# Ranking minibinder variants against an epoxide hydrolase domain protein

The target is a limonene-1,2-epoxide hydrolase domain-containing protein from Pseudomonadota.

Target sequence: MTRAPFDIIREFLDAWSTGPEPLEKAIRDLFRADTEWINMGLSKTVGPDQALAMGAKFEAAMGYAKITVETLHIAANGNVVLTERMDRLIAADGREIGAFALAGIFELDHDGKLIRWRDYTDPSAVAAIRGH

Starting binder sequence: SLFAVGRAYVERNPDFLEGLRRLGIVLAFQIYLEAEEVLERAGVDEKTVTDEQIKNAFREALERHADEDPLYREALEALDA

Predicted starting complex, target first:
């Protein structure tokens, strides 16, 4: 019996906060070879390898040890799951490097695999973390 | 990688690093990716690429956005400082 889309995505997002190996497994378990992950206005990857490579670039640029994902709201309409999240970049010493709010839309197939993931963020919202 | 070469260039140029940080996480990352794209399109070898080639890649990336927000022009000024 296929798990409900809500639970699939909730558990996927929770895996982000546990560390890089569980996250890589979660991505490979959820993504199809043709899964589109779109950060609107920024980037698009196809499949799990491109997604993991993009994540590695982001990590290298920002210098975090992990991302924590706080799911603020989540709702499902059939195979579409809508989320509001706060993502935080955490340094190796536990210090928060930065944070940004985003909304994400996850479209699942009948087997509970990810077809498309679109994330929306407000560039002006991330401006609050660039002050000195 | 060409991405890593660009990141290392930014790290050793503190005024430019600060200019990119003022863009915020999302837009700074966009500039890193676009500079990598410029270097890839030029067919440069990461082992022989010069600082001038890297600098020009960042300039091209920032110039694409120069009319969108004054912070891009400020980052361009920091690049040339």
């Amino acid at each position: 019996m296929t798990r409900a889309p809500f639970d699939i995505i909730r558990e996927f997002l929770d895996a982000w906060s546990t560390g890089p190996e569980p996250l890589e497994k979660a991505i490979r378990d959820l993504f199809r070879a043709d899964t589109e992950w779109i950060n609107m206005g920024l980037s698009k990857t196809v499949g799990p390898d491109q997604a993991l490579a993009m994540g590695a670039k982001f990590e290298a640029a920002m210098g975090y040890a992990k991302i924590t994902v706080e799911t603020l709201h989540i709702a499902a309409n059939g195979n579409v799951v809508l989320t509001e999240r706060m993502d935080r970049l955490i340094a190796a010493d536990g210090r928060e490097i930065g944070a940004f709010a985003l909304a994400g839309i996850f479209e699942l197939d009948h087997d509970g695999k990810l077809i498309r993931w679109r994330d929306y963020t407000d560039p002006s919202a991330v401006a609050a973390i660039r002050g000195h | 990688s060409l991405f890593a070469v660009g990141r290392a260039y930014v790290e050793r140029n503190p005024d430019f690093l600060e200019g990119l940080r003022r863009l915020g996480i999302v837009l700074a990352f966009q500039i890193y990716l676009e500079a990598e794209e410029v270097l890839e399109r030029a067919g440069v070898d990461e082992k022989t690429v010069t600082d001038e080639q890297i600098k020009n890649a960042f300039r091209e990336a920032l110039e694409r956005h120069a009319d969108e927000d004054p912070l891009y022009r400020e980052a361009l000024e920091a690049l040339d400082a």

All structures and binding changes here are computed from predicted interfaces, not measured.

## 1. Candidate F29M

Q: What does F29M, in binder helix 3, do?

A: It gives a predicted loss. The parent's F29 nestles among target L42, M54, K57, F58 and A61, whereas the methionine candidate cannot be placed reliably. A flexible chain probably fills this largely nonpolar site less well than a broad ring.

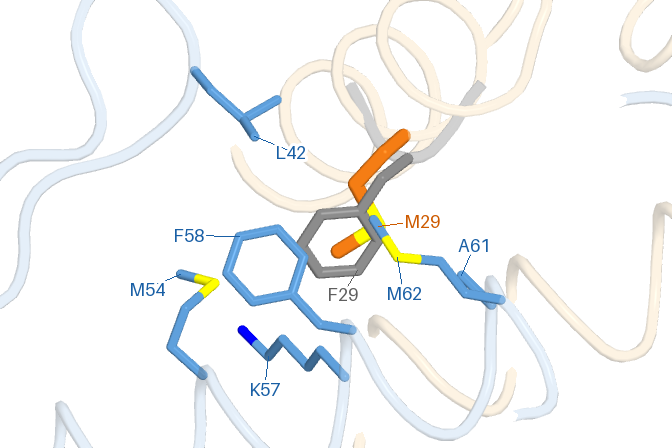
F29M, with the old side chain gray, the new one orange, and target L42, M54, K57, F58, A61 and M62 blue. Throughout, dashed lines are the polar contacts of just the one model drawn; the discussion ignores those that don't recur across predictions.

## 2. Candidate F3S/F29I

Q: How does F3S/F29I, spanning helices 1 and 3, fare?

A: The calculation strongly disfavors it. Both original rings touch target K57, and without them the binding mode is uncertain. Lost hydrophobic surface is a likely cause, though the mutations' effects cannot be separated.

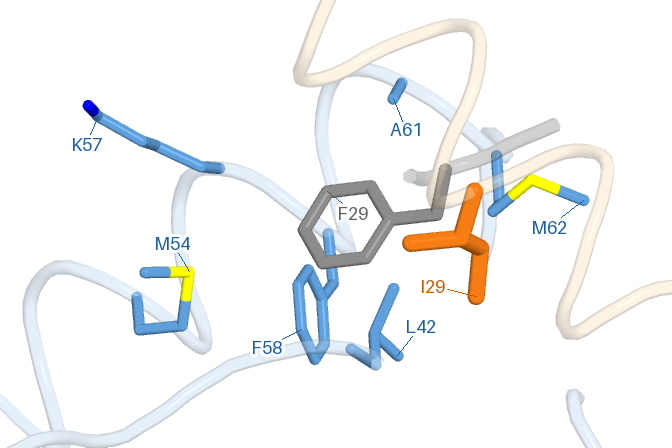
F29I among target L42, M54, K57, F58, A61 and M62.

## 3. Candidate F29V

Q: What about F29V alone?

A: This is a much poorer predicted binder, with no dependable pose. Valine is shorter than methionine and less suited to a helix, which may explain the larger loss.

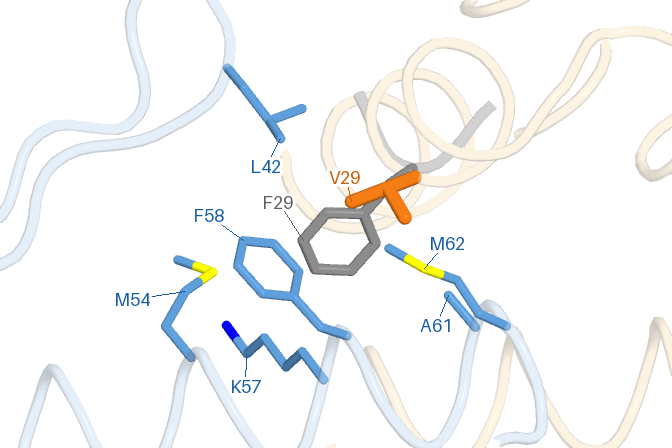
F29V among target L42, M54, K57, F58, A61 and M62.

## 4. Candidate E36Q

Q: What follows from E36Q in helix 3?

A: A large predicted loss follows. Binder E36 forms a salt bridge with target K57, while the mutant has no well-defined placement. Glutamine is similar in size but neutral, suggesting that the charge matters.

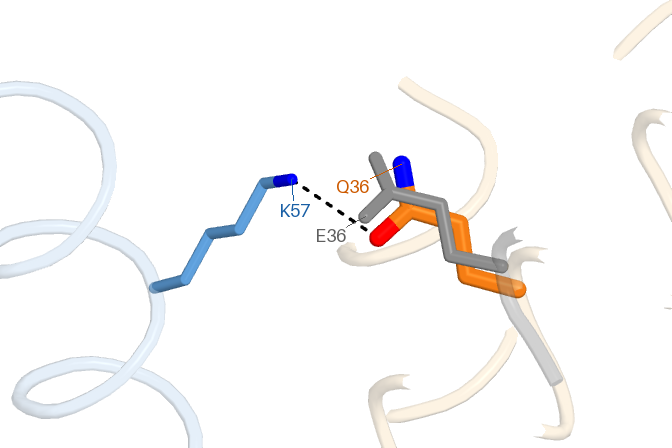
E36Q beside target K57.

## 5. Candidate Q30L

Q: How does Q30L, in helix 3, compare with the parent?

A: It is strongly disfavored. Binder Q30 rests against target L42, seemingly a suitable partner for leucine, yet no reliable complex emerges. That contact alone does not explain the result.

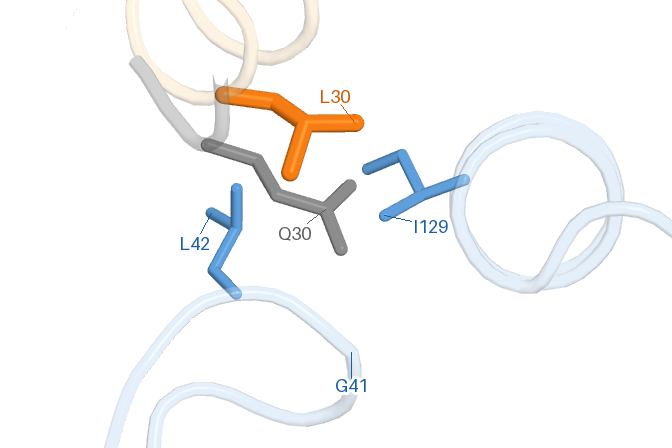
Q30L with target G41, L42 and I129.

## 6. Candidate I25P

Q: What happens with I25P, early in helix 3?

A: Predicted binding is about unchanged, and the parent stays. Proline keeps target M62 and L89 but trades F58 and G98 for F100, while binder V26 shifts from target V126 to F100. Proline is nonpolar and often tolerated in a helix's first turn, which may be why it fits.

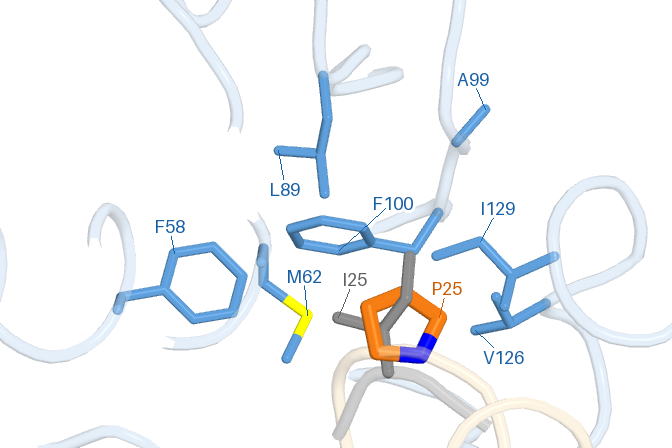
I25P with target residues including F58, M62, L89 and F100.

## 7. Candidate L33Y

Q: What is the effect of L33Y in helix 3?

A: The predicted loss is large. Binder L33 lies against target M54, but the tyrosine candidate's position is unresolved. A bulky ring with a polar tip may be hard to accommodate there.

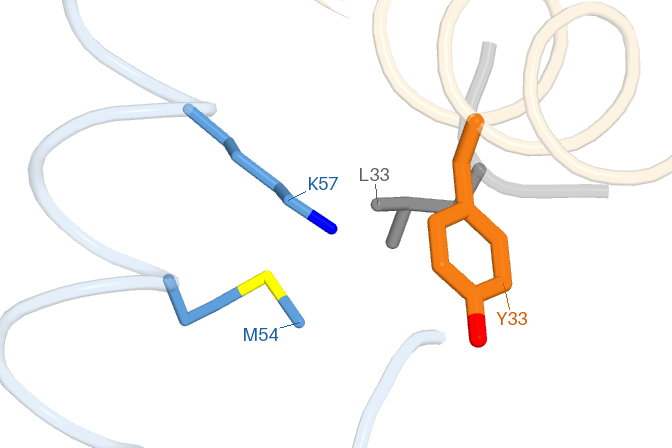
L33Y near target M54 and K57.

## 8. Candidate R7K

Q: How does R7K, in helix 1, fare?

A: The calculation has no real preference, so the parent is kept. Both side chains meet target A60 and A61, plausibly through their similar aliphatic stems. Added contacts from binder I25 to target F100 and binder L71 to target R130 bring no evident advantage.

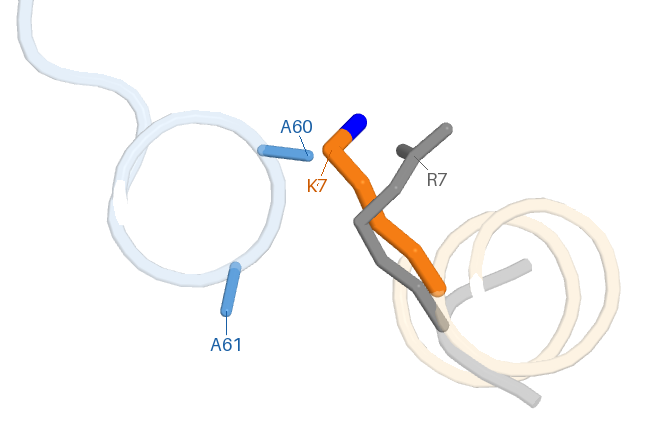
R7K beside target A60 and A61.

## 9. Candidate V26I

Q: What does V26I, in helix 3, do?

A: It gives a predicted gain and becomes the parent. Valine touches target T121 and V126; isoleucine touches T121 and F100, and binder I25 now reaches target F100 too. The extra carbon probably improves packing against this aromatic strand residue.

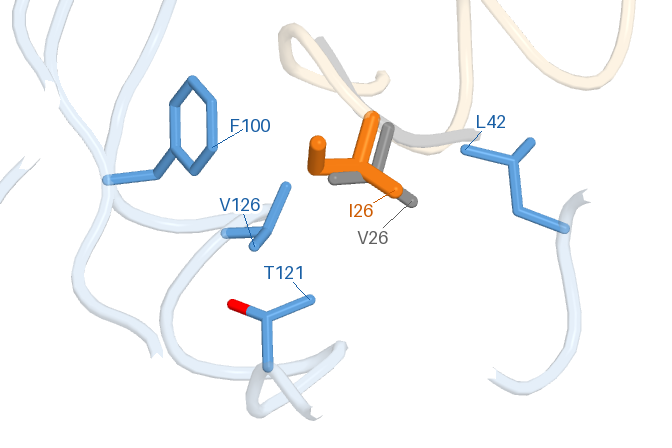
V26I with target L42, F100, T121 and V126.

## 10. Candidate R22V/I25V

Q: How does R22V/I25V, in helices 2 and 3, compare?

A: It is a poorer predicted binder. Binder position 22 keeps its backbone hydrogen bond to target R130, but the shorter V25 loses target G98, and binder F29 loses target L42. Looser packing may be responsible, although neither mutation is tested alone.

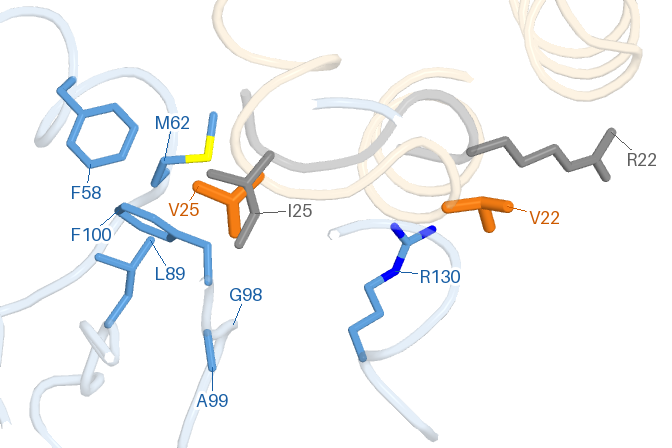
R22V/I25V with target residues including F58, M62, L89, G98, F100 and R130.

## 11. Candidate Q30L

Q: What does Q30L do in the parent carrying V26I?

A: It causes a large predicted loss. Here binder Q30 both touches target L42 and hydrogen-bonds to the backbone of target G41, in a loop. Leucine cannot make that bond, a possible reason why this candidate lacks a trustworthy pose.

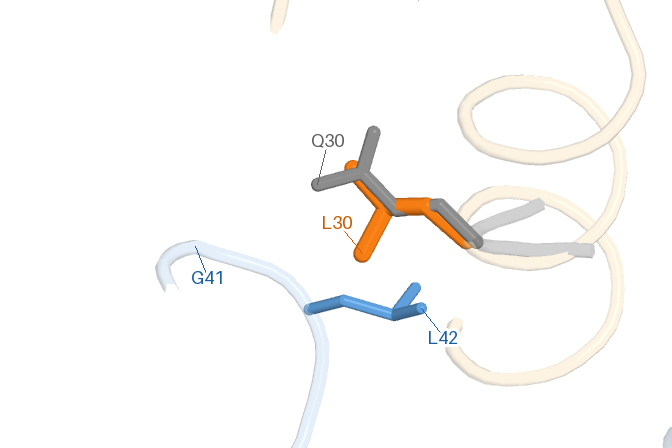
Q30L beside target G41 and L42.

## 12. Candidate Y32A/E36D

Q: What follows from Y32A/E36D in helix 3?

A: The pair is strongly disfavored by the calculation. In the parent, Y32 covers target A61 and E36 pairs with target K57; the mutant's docking is uncertain. Alanine removes the ring and aspartate shortens the charge's reach, so either could contribute.

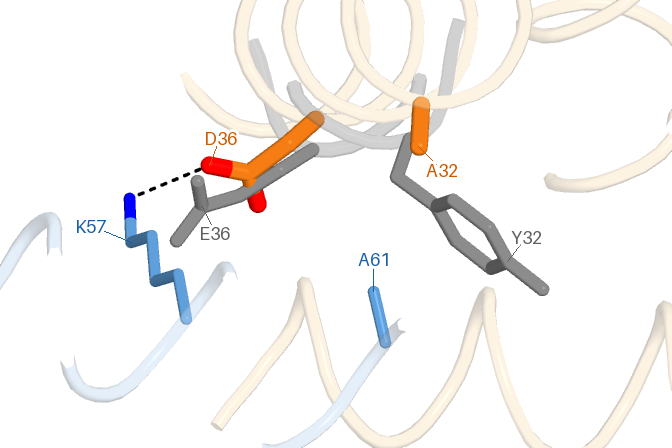
Y32A/E36D with target K57 and A61.

## 13. Candidate E34Q

Q: What happens with E34Q in helix 3?

A: The result is a better predicted binder, and E34Q joins V26I in the parent. Neither side chain touches the target consistently, so direct contacts do not explain why removing this charge helps.

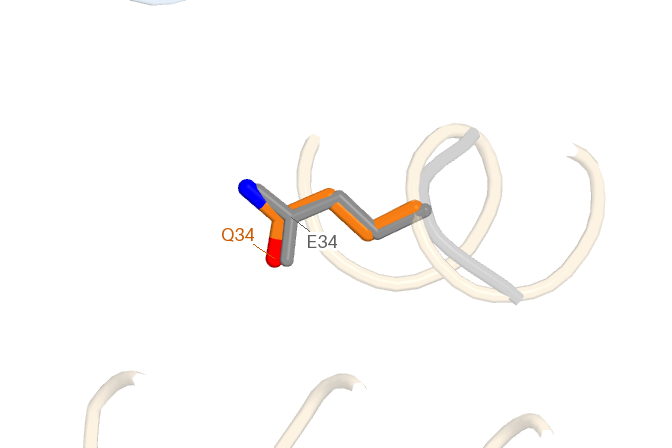
E34Q, with no target residue close enough to be drawn.

## 14. Candidate Q30L

Q: How does Q30L fare alongside V26I/E34Q?

A: The calculation again strongly disfavors it. This time leucine is placed against target L42, but the hydrogen bond to target G41 is gone. That supports the inference that glutamine's polar amide is what counts.

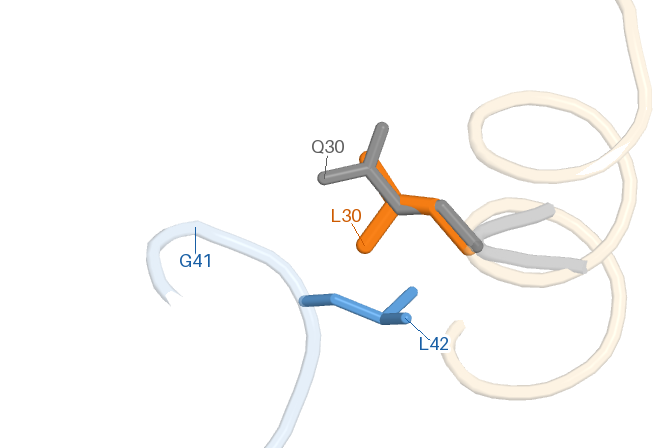
Q30L next to target G41 and L42.

## 15. Candidate I26Y

Q: What is the effect of I26Y in helix 3?

A: It makes a much poorer predicted binder. Tyrosine retains target F100 and T121 but loses P123, which isoleucine reaches in this parent. A new contact between binder I25 and target I129 does not compensate. The site seems to suit a medium aliphatic chain better than either small valine or large, more polar tyrosine.

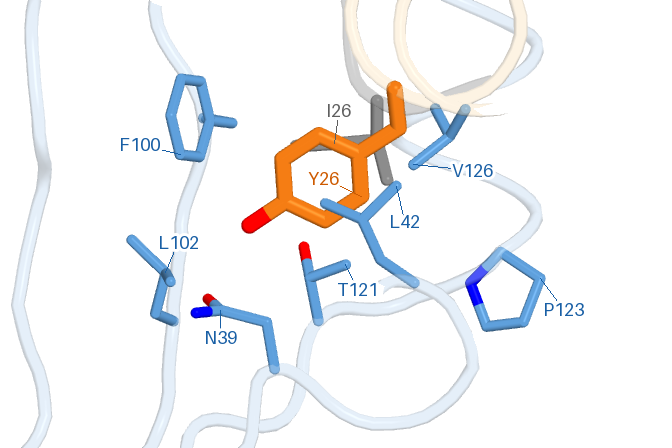
I26Y with target residues including F100, T121, P123 and V126.

## 16. Candidate F3D

Q: What does F3D, in helix 1, do?

A: It brings a large predicted loss. Phenylalanine spans target K57 and A61, whereas aspartate touches only K57, without a salt bridge. Elsewhere, target M62 exchanges binder I25 for F29 and Y32, and binder R7 meets target G63. Covering the lysine's nonpolar stem apparently serves better here than offering an opposite charge.

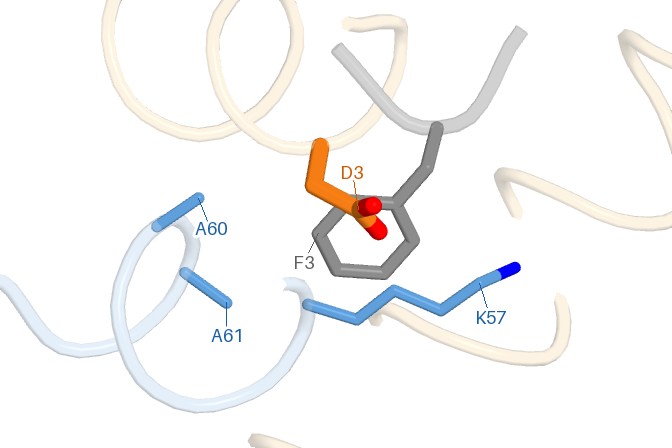
F3D near target K57, A60 and A61.

## 17. Candidate L27F

Q: How does L27F, in helix 3, compare?

A: It is disfavored by the calculation. Both side chains lean on target P123, so the contacts offer no clear explanation. The rigid ring may simply fit less comfortably.

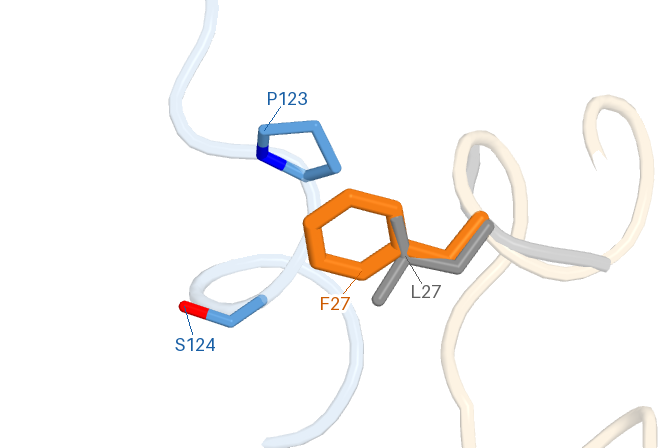
L27F beside target P123 and S124.

## 18. Candidate A4L/L17E

Q: What follows from A4L/L17E, in helices 1 and 2?

A: The calculation favors it, and both mutations pass into the parent. Neither original residue has a lasting target contact. Binder L4 now grazes target A60, binder E17 still has no steady partner, and binder F29 adds target M62. Extra packing or a more polar binder surface could help, but neither mutation can be credited alone.

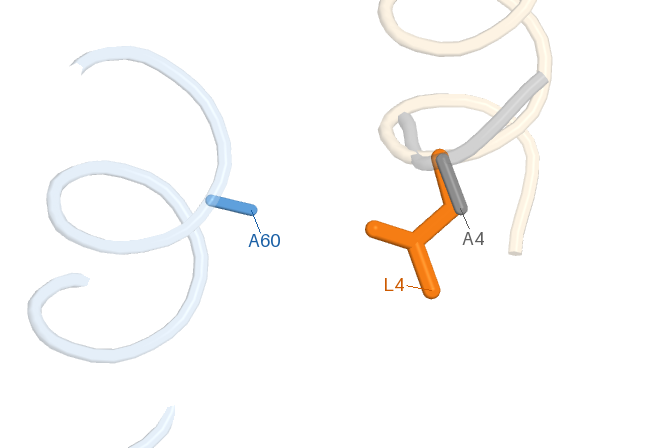
A4L near target A60.

## 19. Candidate L23D

Q: What happens with L23D in helix 2?

A: A large predicted loss results. Leucine only brushes target A127 and R130, aspartate only skims target P123, and binder F29 loses target M62. The faint direct contacts hardly explain so large an effect; the charge may disturb the binder's own packing.

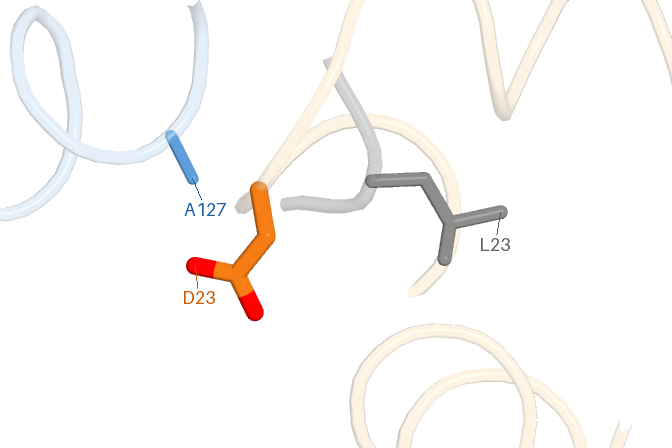
L23D near target A127, with the old binder laid onto the new pose.

## The best design and what the target prefers

The best design carries A4L/L17E/V26I/E34Q. It is a far better predicted binder than the start, and its interface is modelled with confidence.

Final binder sequence: SLFLVGRAYVERNPDFEEGLRRLGIILAFQIYLQAEEVLERAGVDEKTVTDEQIKNAFREALERHADEDPLYREALEALDA

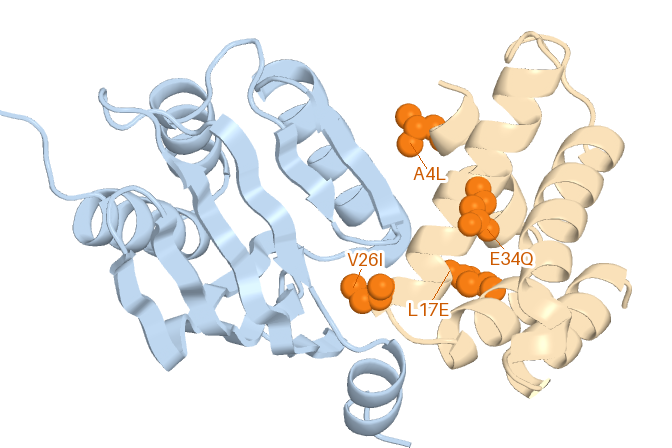
The whole final complex, with the target pale blue, the binder pale orange and side chains that differ from the start as orange spheres.

The predictions favor a closely fitted hydrophobic face on binder helix 3. At its center, position 29 prefers phenylalanine, seated between target L42 and the helix running from M54 to M62. Isoleucine at binder positions 25 and 26 reaches target F100, with proline tolerated at 25 in the starting design. Leucine suits position 27, against target P123, and position 33, against target L42 and M54.

Polar anchors flank this face: glutamine at binder position 30 for the target's G41 backbone, and glutamate at 36 for target K57. The backbone of binder R22 also bonds to target R130. In helix 1, the predictions favor phenylalanine at 3, over target K57 and A61, and accept arginine or lysine at 7. They also favor E34Q and the A4L/L17E pair, despite little direct contact.

The calculations argue against shrinking binder F29, putting aromatic rings at 26, 27 or 33, replacing the Q30 amide with leucine, neutralizing E36, or introducing aspartate at 3 or 23.